# Fitting a minibinder to a PIN family toxin

A tryptophan stands out on one helix of the target, where several nonpolar side chains of the binder gather around its ring. The target is a putative PIN family toxin component of a toxin-antitoxin system from Cyanophyceae.

Target sequence: MKIVVDTNVFISAWLWGGIPAHLFRLARISEIRICTPEAILVELENTLNKPKIQVKCQSLGFSVGDLMDGTKELGEVYSISTINIPELRDADDNIIIATAIASQADVIVTGDRDLLVL

Starting binder, 84 residues: SLSAYEILNMLYNRSGLSPEKKKKREEAAKKLIDIMPKAAKESLSSEEAKKLAEEFRDILKENADEDDDGPVDVTVIPVNISAQ

In silico complex, binder last:
């Protein structure tokens, strides 16, 4: 089964470790494949480099590089050039949906409830 | 450099988590894994999709500790929702 995961889910898993991190730990043995667009990797890296987030990463002992390499290891990276979905209100949501279509994903795991209206 | 699973294991073994909390979180993660095949059904109605999304959120809320899990409210959205 294939899933698409947004940036906020990665942030929650890497910085807090809670239930999202356990989900990632179990994904390999549960035959769950994570599909990650390059745009999400760019957004994740930008977020991890913010000063408040850097303080958290340093306290945990992880570099941005460690977390970026970990994200690429967990999932398959997809290069999505351009897809417009006029029904979406937020252009960032287009990337998540476009990745799900391109990867033939079954499920999106997200903190953005606005995707439920599609 | 650290692998993804080394990072995840370090987070799992972080001090301050009792064995009971670790077990509760692992059980919650297994329940979330069990929801995903249900959400992947091609014949899923919009109402069924909303119910699965709420079940996913409820499992997170009942089993998460904001101090340990952070502020993220996470849910599942099926890609294939049947209109009829």
């Amino acid at each position: 089964m294939k899933i698409v995961v947004d940036t906020n889910v990665f942030i929650s898993a890497w910085l807090w470790g809670g239930i999202p991190a356990h989900l990632f730990r179990l994904a390999r043995i549960s035959e769950i494949r994570i599909c990650t667009p390059e745009a999400i990797l760019v957004e994740l890296e930008n977020t991890l480099n913010k000063p408040k987030i850097q303080v958290k990463c340093q306290s945990l002992g992880f570099s941005v590089g460690d977390l970026m390499d970990g994200t690429k290891e967990l999932g398959e990276v997809y290069s999505i050039s351009t897809i417009n979905i006029p029904e979406l209100r937020d252009a960032d949501d287009n990337i998540i949906i476009a990745t799900a279509i391109a990867s033939q994903a079954d499920v999106i795991v997200t903190g953005d409830r606005d995707l439920l209206v599609l | 450099s650290l692998s993804a699973y080394e990072i995840l294991n370090m987070l799992y073994n972080r001090s301050g988590l009792s064995p009971e909390k670790k077990k509760k979180r692992e059980e919650a993660a297994k329940k979330l894994i069990d929801i995903m095949p249900k959400a992947a059904k091609e014949s899923l109605s919009s109402e069924e999709a909303k119910k699965l999304a709420e079940e996913f959120r409820d499992i997170l809320k009942e089993n998460a500790d904001e101090d340990d899990d952070g502020p993220v409210d996470v849910t599942v959205i099926p890609v294939n929702i049947s209109a009829q």

The binder's first helix covers that tryptophan, target W14, its second runs past target I19 and L23, and a short strand pairs with a target strand. All structures and shifts in binding described here are computed, and none has been checked by experiment. Each mutant is compared with the reference, meaning the best design so far.

## 1. Positions 30, 56 and 73

Which way does binding move with K to V at position 30, F to M at position 56 and D to I at position 73? The original residues only graze the target, at L26, at V109, and at T110 and G111, respectively.

Downward: predicted binding deteriorates, and the starting design remains the reference. The mutant has no reliable modelled placement, and such marginal contacts do not explain the loss.

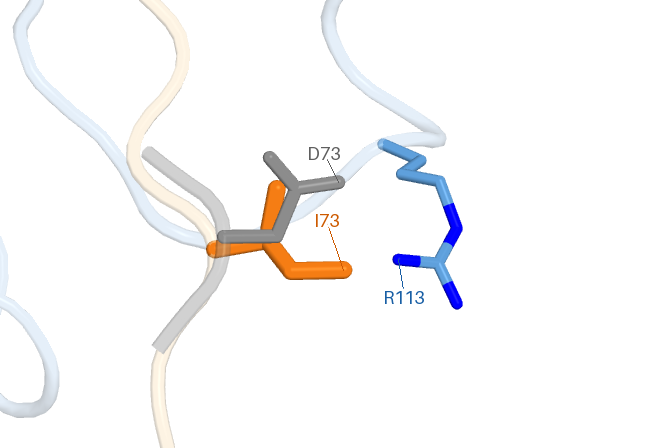
D to I at position 73 is shown with target R113, with the old side chain gray, the new one orange and the target blue. These views use one predicted model apiece and draw its polar contacts as dashes; only those that persist from model to model count as bonds in the text.

## 2. Positions 7, 26 and 57

Is the binder stronger or weaker with I to A at position 7, E to L at position 26 and R to F at position 57? Binder I7 nestles among target W14, F62, D66 and L67, E26 brushes target L26, and R57 lies against the similarly charged target R113.

Much weaker, by prediction, with no dependable complex. Alanine may leave a hollow beside the target's aromatic rings, though the other changes could share the blame.

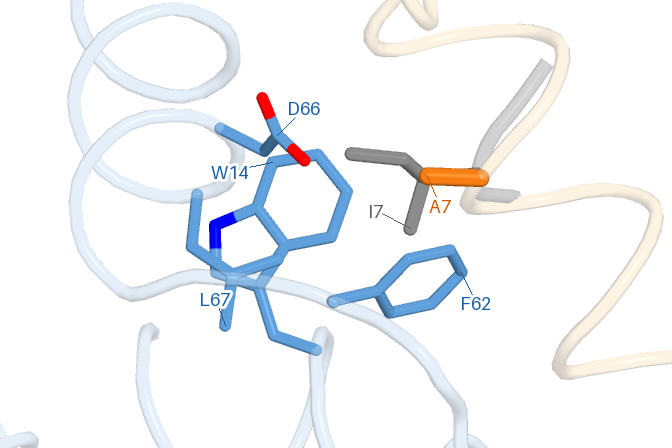
I to A at position 7 appears among target W14, F62, D66 and L67.

## 3. Positions 56, 60 and 74

Do F to I at position 56, L to W at position 60 and V to I at position 74 impair binding? In the binder's third helix, F56 skims target V109 and L60 meets target I19, while loop residue V74 rests on target V9.

No; predicted binding is left about intact, and the reference stays. The tryptophan reaches target I19 and P20, I74 keeps target V9, and I56 makes no lasting contact. Binder D69 leaves target G18, so small gains and losses may cancel.

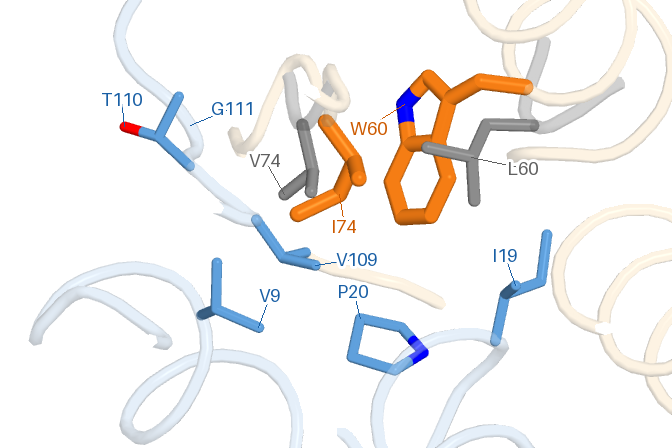
V to I at position 74 and L to W at position 60 are drawn with target V9, I19 and P20.

## 4. Positions 4, 5 and 74

In which direction do A to H at position 4, Y to Q at position 5 and V to S at position 74 shift binding? Binder A4 sits against target G70, E73 and L74, with a backbone hydrogen bond to that glutamate. Y5 leans on target R28 and L74, and V74 on target V9.

Sharply downward in the prediction, which yields no trustworthy arrangement. Histidine may crowd a space suited to alanine, while glutamine and serine offer less nonpolar surface.

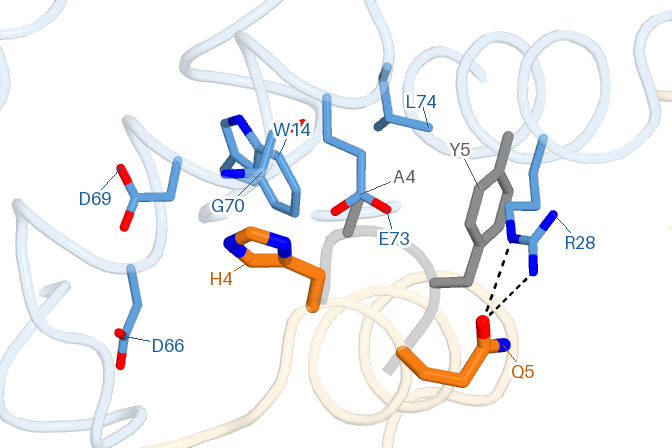
A to H at position 4 and Y to Q at position 5 appear with target R28, G70, E73 and L74.

## 5. Positions 12, 73 and 76

Do Y to L at position 12, D to I at position 73 and V to I at position 76 make a stronger binder or a weaker one? Binder Y12 lies on target H22 and R25, D73 grazes target T110 and G111, and strand residue V76 touches target V107.

A stronger one, as computed, and it becomes the reference. L12 keeps the tyrosine's partners and adds target A21, while I73 and I76 retain their predecessors' contacts. Binder L11 trades target G17 for L60, and binder E26 gains target H22. Leucine may seat the first helix more snugly, but its contribution is not isolated.

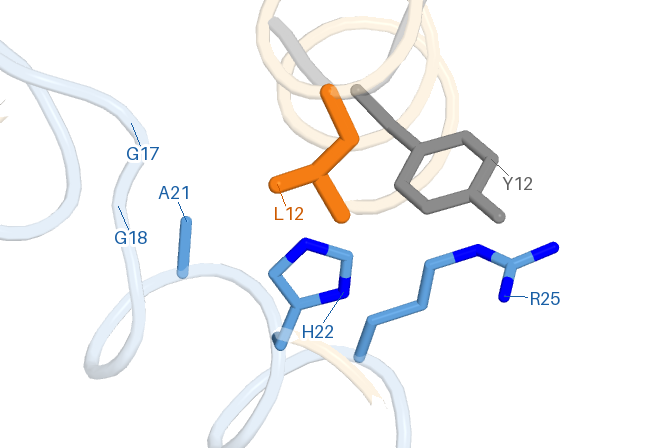
Y to L at position 12 is shown beside target A21, H22 and R25.

## 6. Positions 7 and 56

Is binding impaired by I to V at position 7 together with F to M at position 56? Binder I7 contacts target W14, F62, D66 and L67, whereas F56 hardly reaches target V109.

Yes, predicted binding is badly impaired, and no bound structure emerges with confidence. Both mutants that shorten position 7 fare poorly, suggesting that this patch needs isoleucine's full bulk. However, the methionine also appears in the weaker mutant 1.

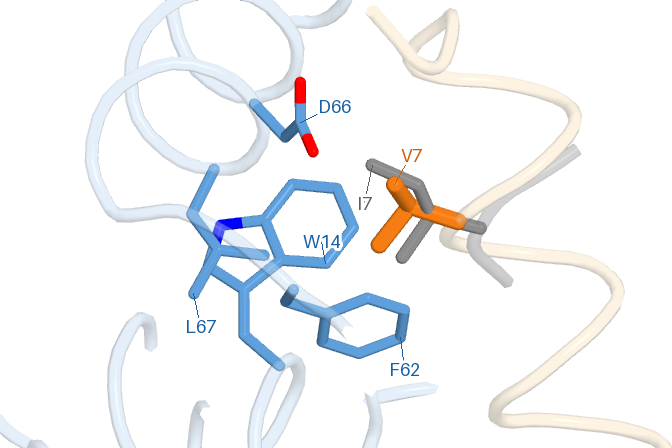
I to V at position 7 is drawn with target W14, F62, D66 and L67.

## 7. Positions 68, 71 and 79

Where does binding go with D to I at position 68, P to F at position 71 and V to Y at position 79? Binder D68 brushes target W16, and P71 rests on it. V79 fits against target D106, V107 and I108, sharing a backbone hydrogen bond with the aspartate.

Steeply downward, the prediction says, leaving the new contacts uncertain. Tyrosine may be too large to preserve the backbone pairing, though either of the other loop changes could also matter.

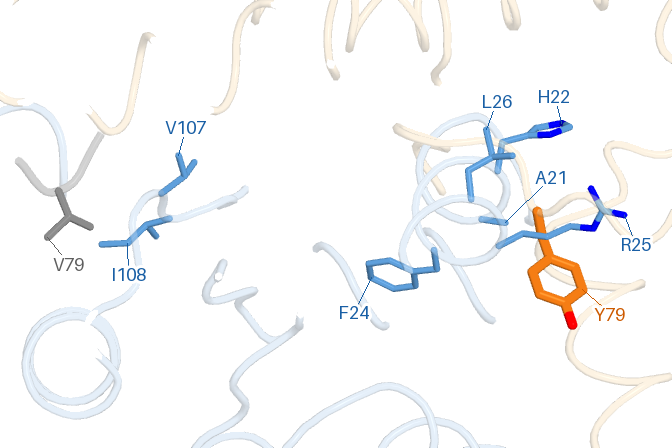
V to Y at position 79, overlaid on the reference, is shown with target residues including F24, V107 and I108.

## 8. Position 32

Which better describes the mutant with L to P at position 32, stronger or weaker? This leucine, in the binder's second helix, only just reaches target I19.

Far weaker in predicted binding, with no credible placement. Proline lacks the backbone hydrogen that a helix uses for bonding, so it probably distorts a helix whose other residues grip the target.

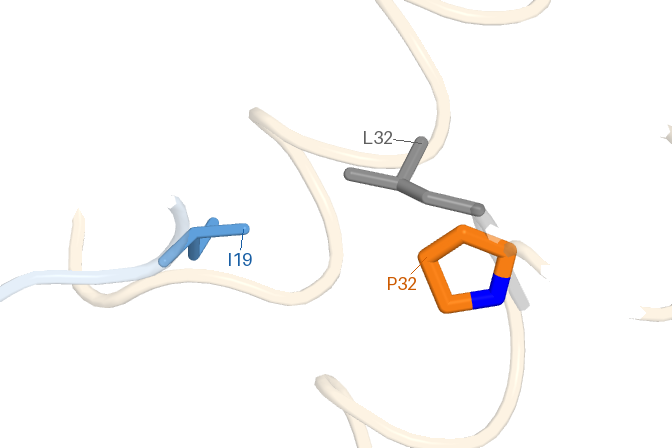
L to P at position 32, overlaid on the reference, appears with target I19.

## 9. Position 71

Does P to A at position 71 impair binding? The proline sits in a binder loop, against target W16.

No, it improves predicted binding, and this mutant is the new reference. Alanine still touches target W16. Binder A29 and L32 gain target L23 as binder M36 loses it, binder R25 gains target G18, and binder I77 loses target T110. Freeing the loop from proline's ring may let the binder settle more comfortably.

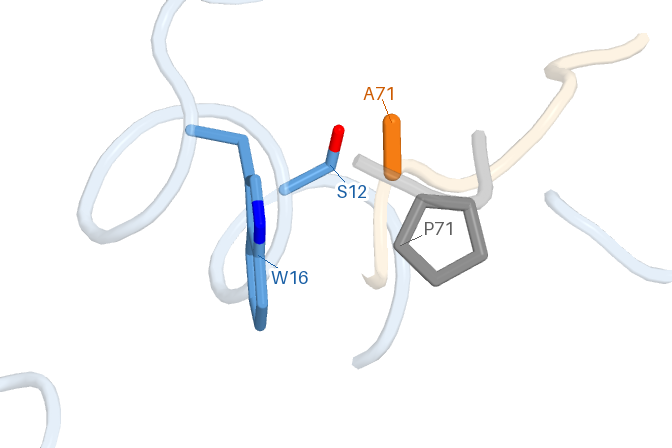
P to A at position 71 is shown with target S12 and W16.

## 10. Positions 8 and 12

Does binding rise or fall with L to Y at position 8 and L to Q at position 12? Binder L8 is surrounded by target W14, A21, F24, R25 and L74, and L12 covers target A21, H22 and R25.

It is predicted to fall a long way, and the complex cannot be modelled reliably. Tyrosine may overfill the pocket, while glutamine puts a polar amide where leucine supplied nonpolar packing.

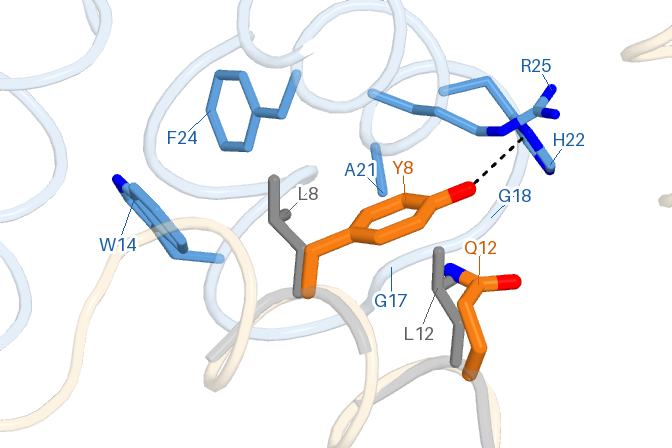
L to Y at position 8 and L to Q at position 12 appear with target W14, A21, H22, F24 and R25.

## 11. Positions 8 and 80

Is a mutant with L to A at position 8 and N to T at position 80 stronger or weaker than the reference? Binder L8 occupies the pocket by target W14 and F24, and N80 lightly touches target D106.

A far weaker binder is predicted, without a settled position on the target. Alanine probably underfills the pocket. Together with mutant 10, this suggests that leucine is about the size required, although neither mutant changes it alone.

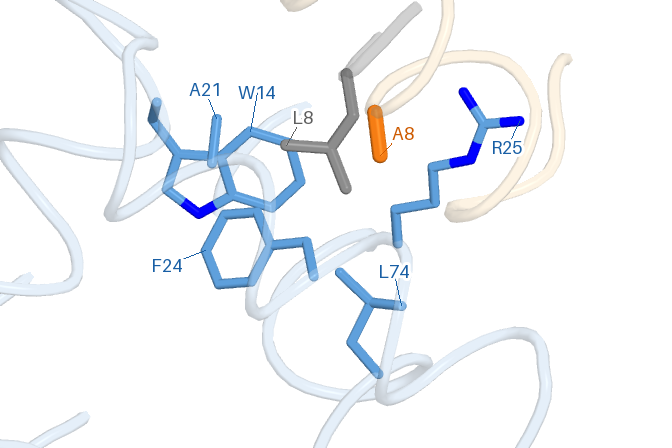
L to A at position 8 is drawn among target W14, A21, F24, R25 and L74.

## 12. Positions 12, 26 and 28

Does binding suffer from L to F at position 12, E to K at position 26 and A to S at position 28? Binder L12 meets target A21, H22 and R25. E26 touches target H22 and forms a salt bridge with target R25, and A28 lies on target I19.

Yes, computed binding suffers greatly, and the new contacts cannot be trusted. Lysine would turn attraction to the arginine into repulsion, phenylalanine restores a bulky ring, and serine brings a hydroxyl to a nonpolar contact. Any of these could contribute.

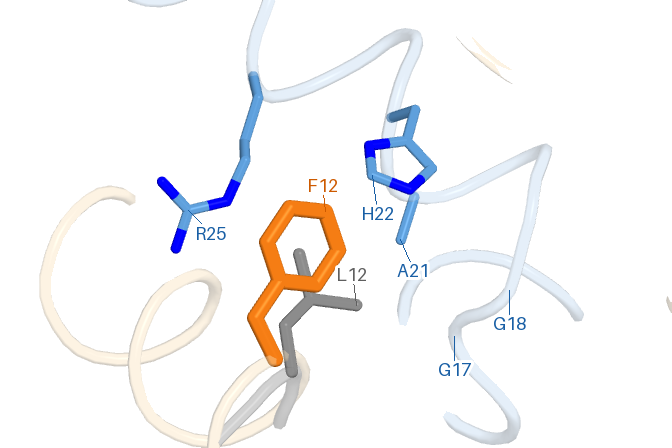
L to F at position 12 appears beside target A21, H22 and R25.

## 13. Positions 22 and 72

Which way, if any, do K to L at position 22 and V to A at position 72 move binding? Binder K22 skims target H22, while V72 touches target N8 and S12 and hydrogen-bonds to the serine through its backbone.

No clear shift is predicted, so the reference stands. L22 remains marginal, and A72 gives up packing against target S12 but keeps target N8 and the hydrogen bond. That bond needs no particular side chain, which may explain the tolerance.

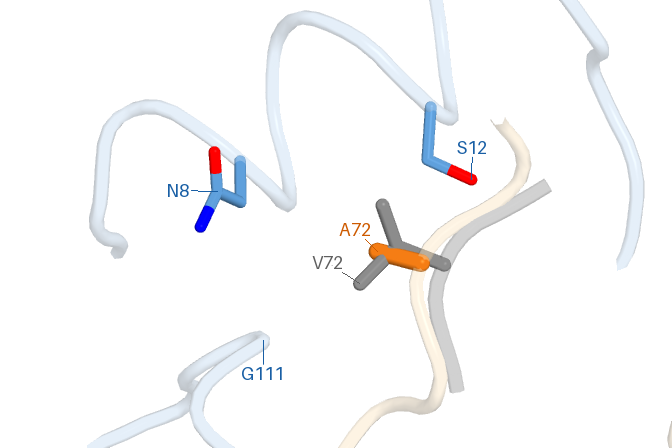
V to A at position 72 is shown with target N8, S12 and G111.

## 14. Positions 37 and 74

Does a stronger or weaker binder result from P to R at position 37 and V to M at position 74? Binder P37, in the second helix, grazes target M1, and V74 now makes only glancing contact with target P20, V109 and T110.

A stronger one is predicted, and it takes over as the reference. R37 lies against target M1 and hydrogen-bonds to the backbone of target S30, while M74 reaches target V9 and P20. Binder A40 also gains target M1, and V72 gains target P20. Longer side chains may close gaps, and losing proline may steady the helix, but neither change can be credited separately.

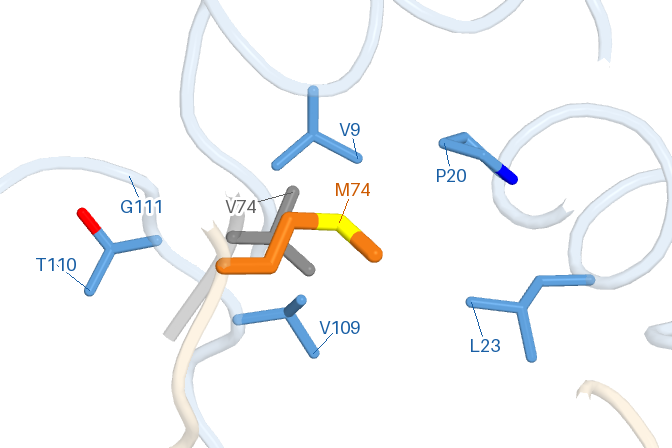
V to M at position 74 is drawn with target V9, P20, V109 and T110.

## 15. Positions 9 and 46

Do N to D at position 9 and S to P at position 46 harm binding? Binder N9 brushes target R25, and S46 has no consistent target partner.

No; expected binding is essentially unchanged, and the reference is kept. D9 forms a salt bridge with target R25, P46 stays out of the interface, and binder N80 loses its hydrogen bond to target D106. The bridge may add little because water competes for both charges.

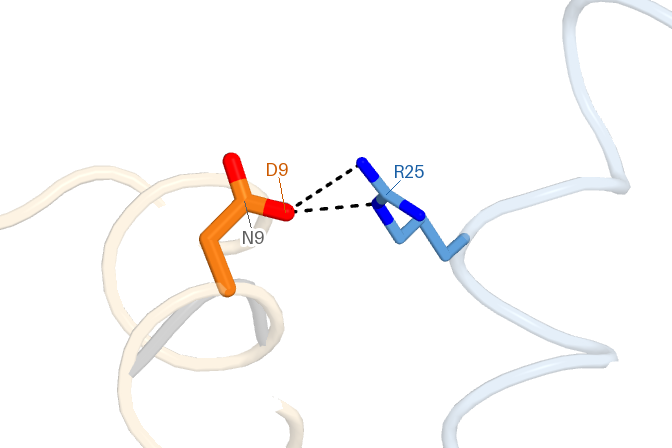
N to D at position 9 appears with target R25.

## 16. Positions 9, 21 and 69

What direction does binding take with N to D at position 9, K to E at position 21 and D to E at position 69? Binder N9 and D69 lightly touch target R25 and W16, respectively, and K21 has no regular contact.

Neither up nor down to any clear degree, as modelled, so the reference holds. E21 and E69 remain peripheral. D9 again pairs with target R25, but binder E26 loses its own bridge to that arginine, so one may simply replace the other.

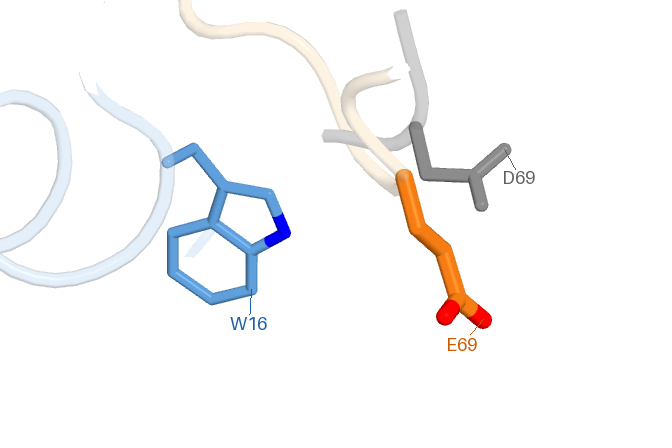
D to E at position 69 is shown beside target W16.

## What does this target want from a binder?

The best design is mutant 14, predicted to bind far better than the start. It carries L12, I73 and I76 from mutant 5, A71 from mutant 9, and its own R37 and M74.

Final sequence: SLSAYEILNMLLNRSGLSPEKKKKREEAAKKLIDIMRKAAKESLSSEEAKKLAEEFRDILKENADEDDDGAVIMTIIPVNISAQ

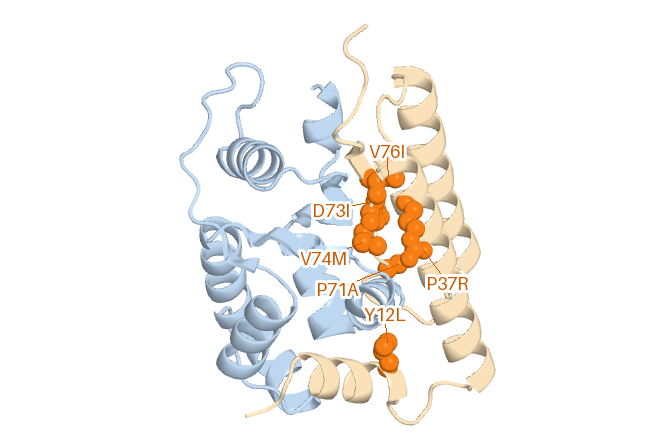
The final complex shows the target in pale blue and the binder in pale orange, with side chains that differ from the start as orange spheres.

The predictions favor a closely fitted nonpolar face on the binder's first helix: a small residue at position 4, isoleucine at 7 and leucines at 8 and 11 around target W14, and leucine at 12 by target A21 and H22. The second helix offers nonpolar A28, A29, L32 and I33 to the patch around target I19 and L23, an acid at 26 to target R25, and arginine at 37 to target M1 and S30.

In the binder's loop, they favor alanine over proline at 71 and, alongside R37, methionine at 74. Binder T75, I77 and V79 pair through their backbones with target T110, I108 and D106, supported by branched nonpolar side chains at 76, 77 and 79.

The predictions argue most directly against proline at position 32. Less certainly, since the changes come in groups, they discourage shrinking 7, resizing 8, adding bulk at 4 or 79, placing an aromatic or polar residue at 12, and reversing the charge at 26. An extra acid facing target R25 brings no evident predicted gain.